Q: The target is the bacterial ESX secretion-associated protein EspG: MRFALSRLEFDLCWEHLKLGEYPTILTISSHGATSDERRALLAGAWRGLAARGLVERSDLDPRLAGWLELLARPEREVDARLRLDDGPRIRAVAAARRGHAVLAMLTTETLVLQRIDESGLADAVVSLLPTHQTPRSRSISLLATDLEKAASVAGASASKMELALRDNGVPRPDAQKIASVLGGVTRMGQFGTAVRPLRNGSPGPRVRGPYAVSFYDTEEGRWQFTRRPSGDGRDWSTLSPADHQRLVHSVSELLSATG

The starting nanobody, numbered sequentially along its chain, is: QVQLQESGGGLVQAGGSLRLSCAASGSTRIANGLGWYRQAPGKQRELVAAIDNDGDTGYANSVKGRFTISRDNAANTVYLQMNSLKPEDTAVYYCNVKIQLMDGITLYYWGQGTQVTVSS

Computed backbone of the complex, before any changes:
């Protein structure tokens, strides 16, 4: 089962169901420059949904309504922001509540909704990535501030990045690899998590995961990138070769650590 | 690694037109934006025009209505159409690509620049 909505239809459905603020990952602009223009646009979109069999009298299709209601207040969610080189940017969320789960994919023109398994939230969003190879390389960890300082000095110059990293004490092979990877990114994205822990049997406030899992694709392959706080009170960045299974594991681990 | 090469500059009389081109080698599709900057002698470099991946454009007030930025993704090229040129437009024009990585690290790619001279 899959639904596809234009952004205008999504705007209409969210207002009709009185769901309040959008989840951050799914936020869109309101349609209509004036109240009259907005009413006309929404009326047209309503007729369009009715023609598609998604409206009966004054009610939306109950499956569509239920999935949008799930997206408004999920118990667990994995979100993704993707910049892929052969298509529009994608904002996605795999969300679960009470044994049900939905994947929502938002592009510049459409929202696509589909049912997924509640145990497969991480796999659902990671599966949106194109196939890519895994580099033969080791993981590299460094202080996040050392990386930020090097990047601010170097701009896009790989040689300046390498030198600045080495000035911060990063070994030359690591500095060379970091500079090569970051300067060669052709696709990238970031995965995050959130939960609403139960309070007295009801969902409580939304709590974000403690970090995010990023990926960078280069010609050499796919890299995972994380920035995590450590026991020393400082953030550490880690760049690792990654295949599908590694990314799913990392995102699942983040979800388990959330809340 | 993105390399940028500007072309199309030159000498033109006031009121004339020029079209600047910026050819990119390497991927620019993930960029936050592409743009043109200019720098006159003794002055700070300033933004002239920018275009994002959605095609939304922005212009400095001094060039609004006279300059148009565009891109050709198939040719991996960014253009600046400059009409109704004034002597104040005389500067070296630089192409720029900005890529903001997922954790806020920002990469700036610059071309070597192309001279535009507008005679009165």

A: Every structure and binding effect here comes from a computer prediction, not a measurement.

Q: The first trial is I30N/A31K/L101F. In the binder's CDR1, I30 lies against target R83, V185, T186 and M188, and A31's backbone hydrogen-bonds to target R89. In CDR3, L101 meets target L182, M188 and Y216. What does this do to binding?

A: It weakens predicted binding, so the parent sequence stays. N30 and K31 hydrogen-bond to the target backbone and F101 keeps leucine's partners, but position 30 leaves target V185 and M188. Losing that nonpolar contact may be the cost.

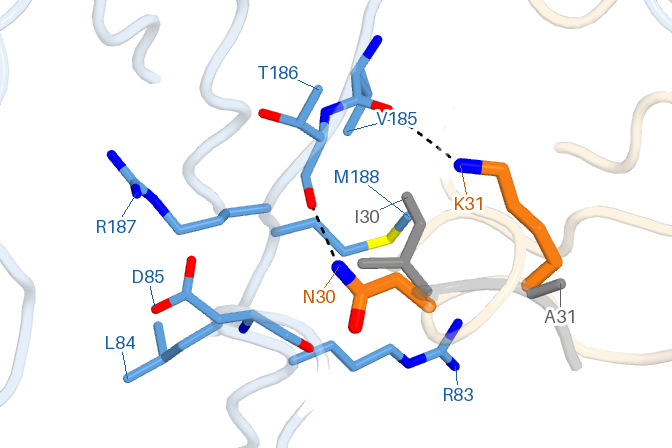
I30N and A31K near target R83, V185 and M188, with old side chains gray, new ones orange and target residues blue. These views use one predicted model apiece and draw its polar contacts as dashes; the text counts only contacts that most of the models share.

Q: Next is N53Y/Y108D. N53, in CDR2, grazes target R89, and Y108, in CDR3, shares a backbone hydrogen bond with target A156. Any binding penalty?

A: None; it's a predicted bonus, and this becomes the parent sequence. Y53 rests against target R89, while D108 loses the backbone bond. An aromatic ring suits arginine's flat, charged end, which may explain the gain.

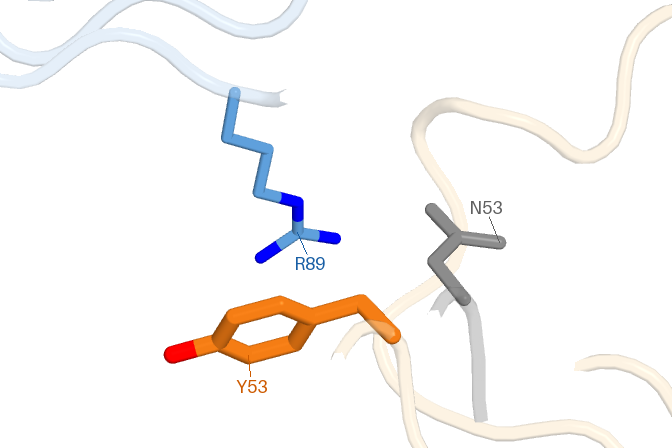
N53Y beside target R89.

Q: In I30V/L101R, both original residues touch target V185 and M188. Would you keep this variant or drop it?

A: Drop it; predicted binding suffers badly, and no reliable pose emerges. Arginine probably puts a charge in a greasy patch, and the shorter valine may cover less of it.

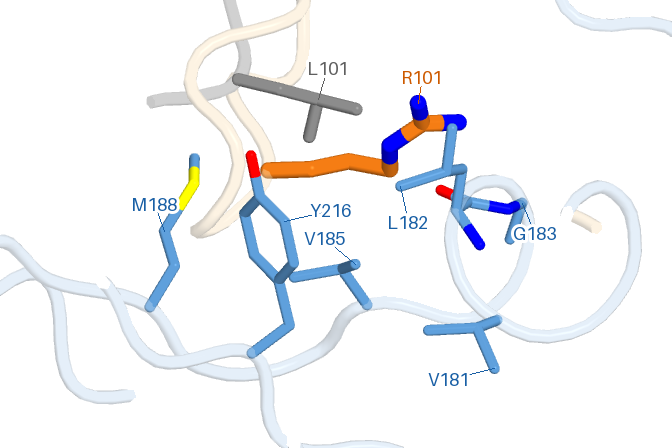
L101R overlaid on the parent's pose, near target L182, V185, M188 and Y216.

Q: Take Y53W/D54H/L101W. Y53 leans on target R89, D54 brushes target T108, and L101 sits among target L182, V185, M188 and Y216. Would the binder bind better or worse?

A: Much worse, by prediction, with no trustworthy placement. Tryptophan may be too bulky for leucine's space, though the CDR2 mutations could contribute.

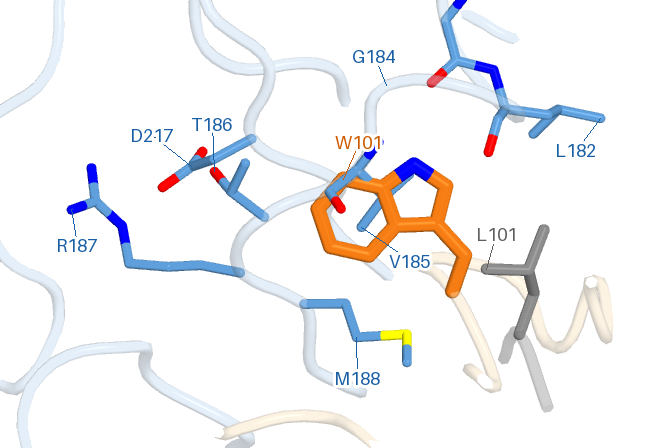
L101W overlaid on the parent's pose, near target L182, V185 and M188.

Q: What does I30H/L107Y do to binding? I30 covers target V185 and M188, and L107, in CDR3, touches target A156.

A: It sharply weakens predicted binding and leaves the pose uncertain. Both mutations replace aliphatic side chains with more polar rings, which may fit these surfaces poorly.

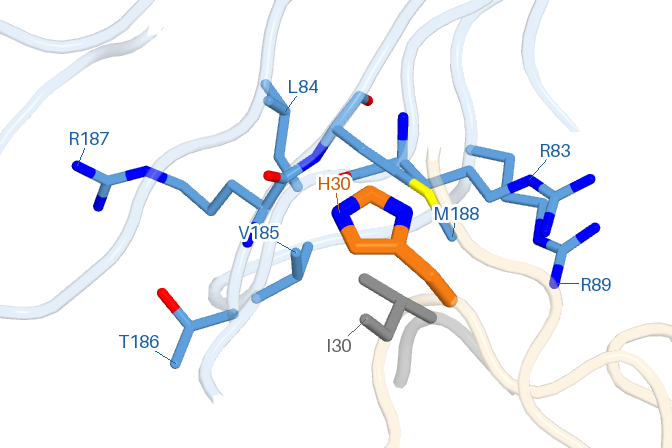
I30H overlaid on the parent's pose, near target R83, V185 and M188.

Q: Now S27K/A31Y/D108I. S27, in CDR1, skims target D85, A31's backbone bonds to target R89, and D108 skims target G155 and A156. Any penalty?

A: Yes, a predicted penalty. K27 hardly engages, Y31 keeps the backbone bond, and I108 restores the one to target A156. However, binder R29 loses target D85 and binder L101 loses target V185, so a small disturbance of the loops may be responsible.

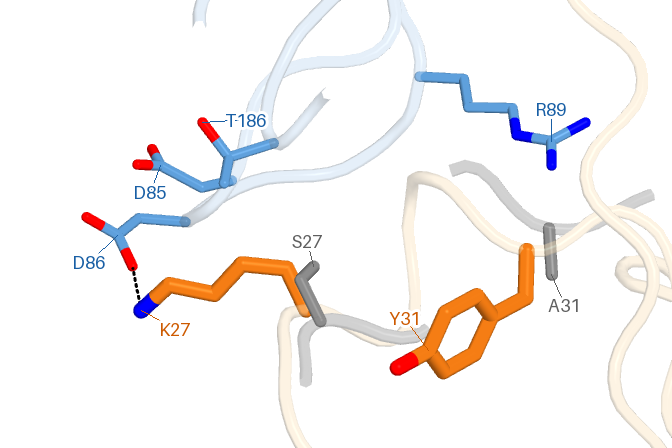
S27K and A31Y near target D85, D86, R89 and T186.

Q: In R29H/G104Y, CDR1's R29 lies along the target's D85–G87 loop and bonds to G87's backbone, while CDR3's G104 has no stable partner. Keep or drop?

A: Keep it; predicted binding improves, making this the parent sequence. H29 hydrogen-bonds to the backbones of target L84 and T186, and Y104 reaches the target helix at L147 and E148. Either the compact polar ring or the added helix contact could be helping.

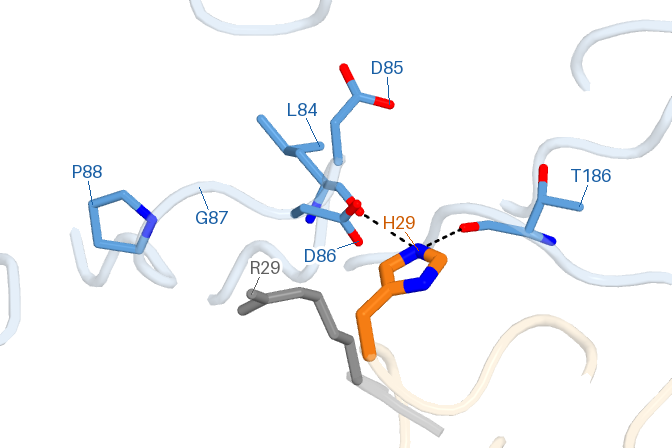
R29H beside target L84, D85 and T186.

Q: Would the binder do better or worse after I30G/Y104R? I30 touches target R83, V185 and M188, and Y104 lies on target L147 and E148.

A: Far worse, apparently, and the modelled pose shifts. G30 keeps only its backbone bond to target R83, and R104 makes just glancing contact. Binder D54 gains salt bridges to target R7 and R91, but these seem not to replace the lost nonpolar contact.

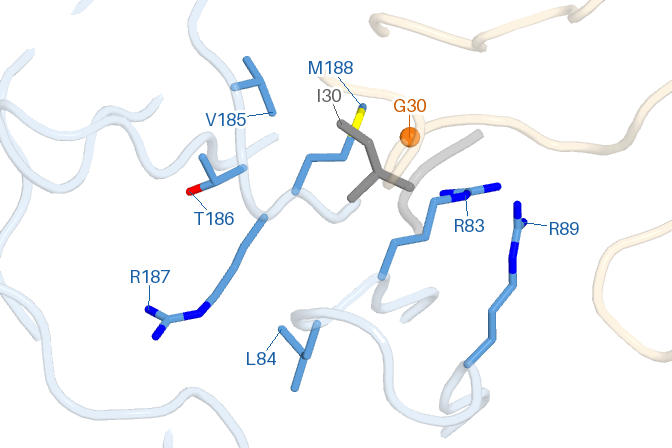
I30G near target R83, V185 and M188.

Q: Y104E/Y109F changes that same helix contact, along with CDR3's Y109, which grazes target G183. What happens to binding?

A: It is predicted to weaken. F109 settles against target A156, but E104 leaves target L147 and sits close to target E148. Repulsion between the glutamates is a likely contributor.

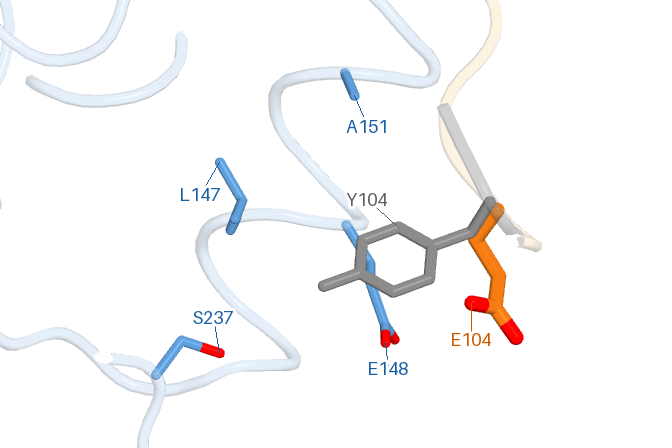
Y104E beside target L147, E148 and A151.

Q: Any penalty from Y53K/Q100N? Y53 rests on target R89 and bonds to target G87's backbone, while Q100, in CDR3, brushes target R83 and M188.

A: Yes, the prediction shows one. N100 remains marginal, and K53 still touches target R89 but loses the hydrogen bond. A positive chain is probably a poorer neighbour for arginine than tyrosine's ring.

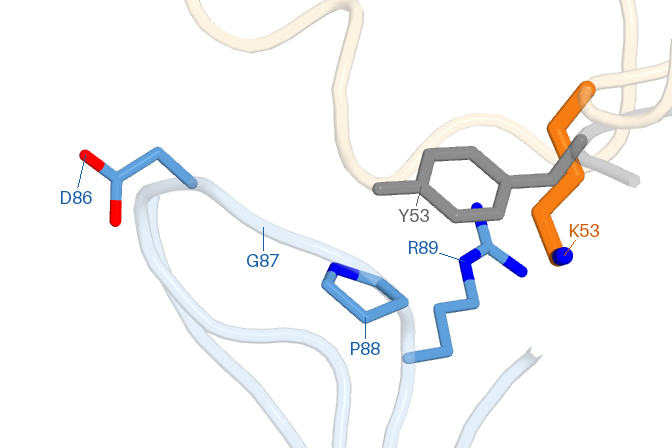
Y53K beside target G87 and R89.

Q: Next comes I30L/D108T. I30 touches target R83, V185 and M188, and D108 bonds backbone to backbone with target A156. Keep or drop?

A: Either way; predicted binding hardly shifts, so the parent sequence stands. L30 trades target M188 for T186, and T108 keeps the backbone bond. Leucine presumably supplies similar nonpolar bulk, and a backbone bond needs no particular side chain.

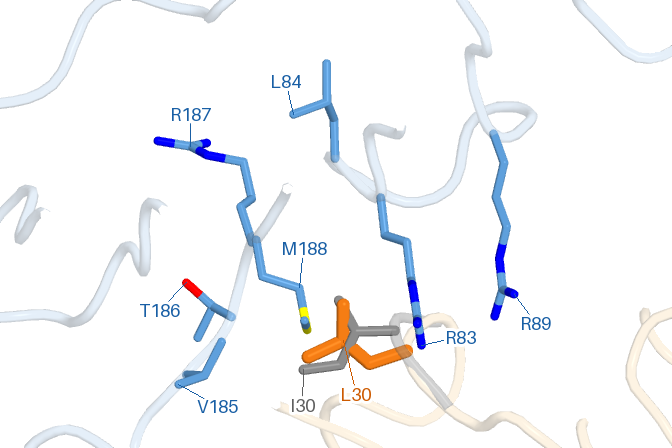
I30L near target R83, V185, T186 and M188.

Q: In N32D/D56R/M102S, CDR1's N32 hydrogen-bonds to target R83, CDR2's D56 has no lasting contact, and CDR3's M102 lies against target Y216 and F225. Better or worse?

A: Better, by prediction, and all three mutations join the parent sequence. D32 forms a salt bridge with target R83, R56 stays free, and S102 only skims target Y216. Binder Y104 also moves from target L147 to R227. The charge pair is the likeliest benefit, though it is never tried alone.

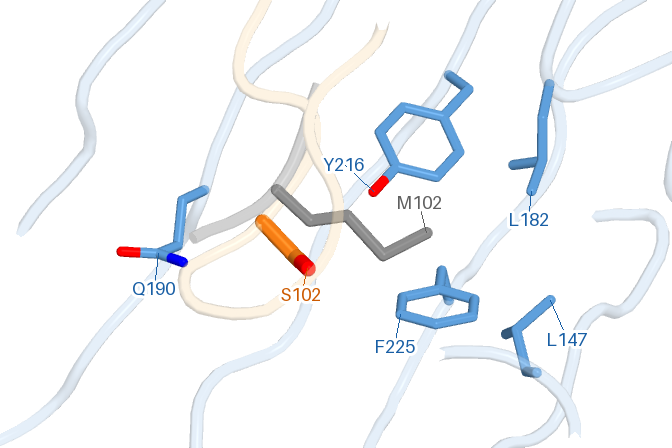
M102S near target Y216 and F225.

Q: What does D32S/L101N/Y104L do? D32 pairs with target R83, L101 fills the target's patch around L182 and M188, and Y104 meets target E148 and R227.

A: It greatly weakens predicted binding, leaving no dependable pose. The charge pair, a nonpolar anchor and an aromatic ring all go together, so any could matter.

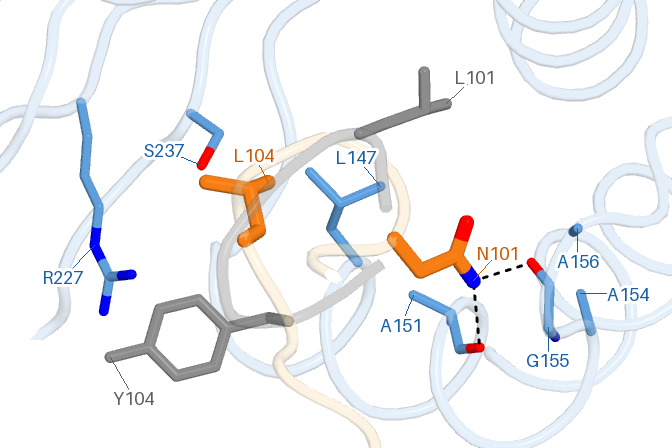
L101N and Y104L, with target L147, A151 and R227.

Q: Any penalty from H29S/L107W? H29 bonds to the backbones of target L84 and T186, and L107 touches target A156.

A: Yes, a large predicted one. S29 loses the bond to target L84, while W107 spreads across target G155, A156, M161, L182 and G183. More contact evidently need not mean a better fit, and the contacts don't settle which mutation hurts.

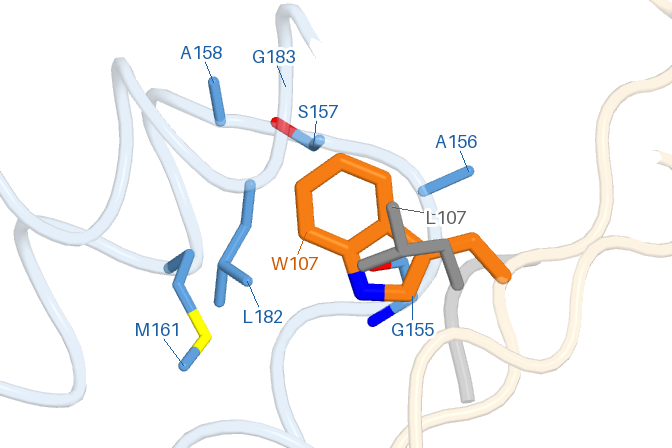
L107W among target G155, A156, M161 and L182.

Q: Consider Y53L/Q100H/Y104P. Y53 touches target R89 and bonds to its backbone, Q100 grazes target M188, and Y104 meets target E148 and R227. Keep or drop?

A: Drop it; predicted binding falls steeply. L53 loses the hydrogen bond, H100 stays peripheral, and P104 touches the target helix but not R227. Proline may also reshape CDR3, since binder I105 and L107 lose target A151 and A156 respectively.

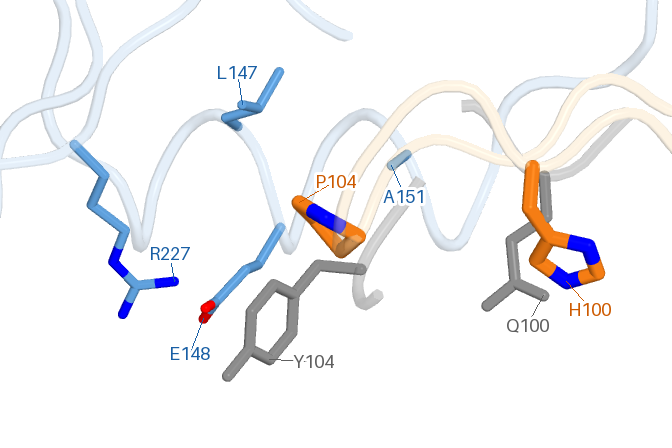
Y104P and Q100H, with target L147, E148, A151 and R227.

Q: Would I99Y/L107A bind better or worse? I99, in CDR3, brushes target M188, and L107 rests on target A156.

A: Much worse, the prediction says, and the pose is unresolved. Alanine may be too short to cover target A156, or tyrosine may crowd the loop's base.

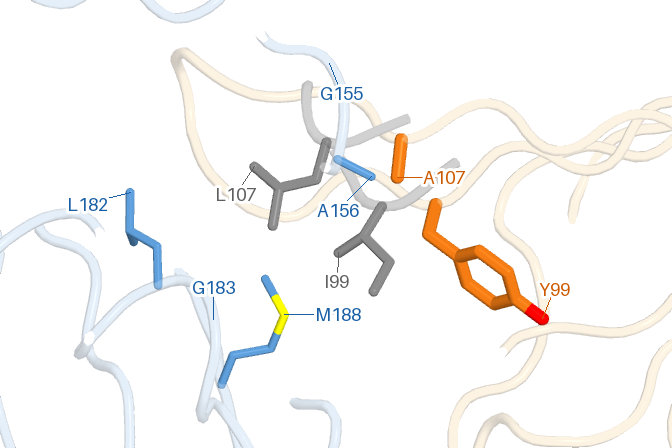
L107A and I99Y near target A156, L182 and M188.

Q: Which design comes out best?

A: The one carrying R29H/N32D/N53Y/D56R/M102S/G104Y/Y108D, which has a confidently modelled interface and is predicted to bind far better than the start: QVQLQESGGGLVQAGGSLRLSCAASGSTHIADGLGWYRQAPGKQRELVAAIDYDGRTGYANSVKGRFTISRDNAANTVYLQMNSLKPEDTAVYYCNVKIQLSDYITLDYWGQGTQVTVSS

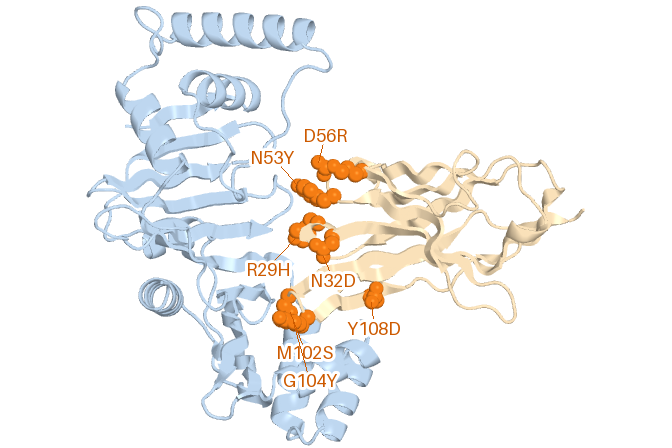
The final complex, with the target pale blue, the binder pale orange and the side chains that differ from the start as orange spheres.

Q: What does this target want from a binder?

A: The predictions favor mid-sized aliphatic side chains on the target's patch of L182, V185, M188 and Y216: isoleucine or leucine at binder position 30, and leucine at 101. Binder I105 and L107 extend that cover to target L147, A151 and A156.

Around this core, they favor histidine at binder position 29 for the target backbone, aspartate at 32 for target R83, and tyrosines at 53 and 104 for target R89 and for E148 and R227. Binder position 108 works mainly through its backbone, and 102 can be small.

They disfavor polar, much smaller or bulkier replacements at binder positions 30, 101 and 107, and like charges beside target E148 or R89. Because the mutations always come in groups, each single preference remains an inference.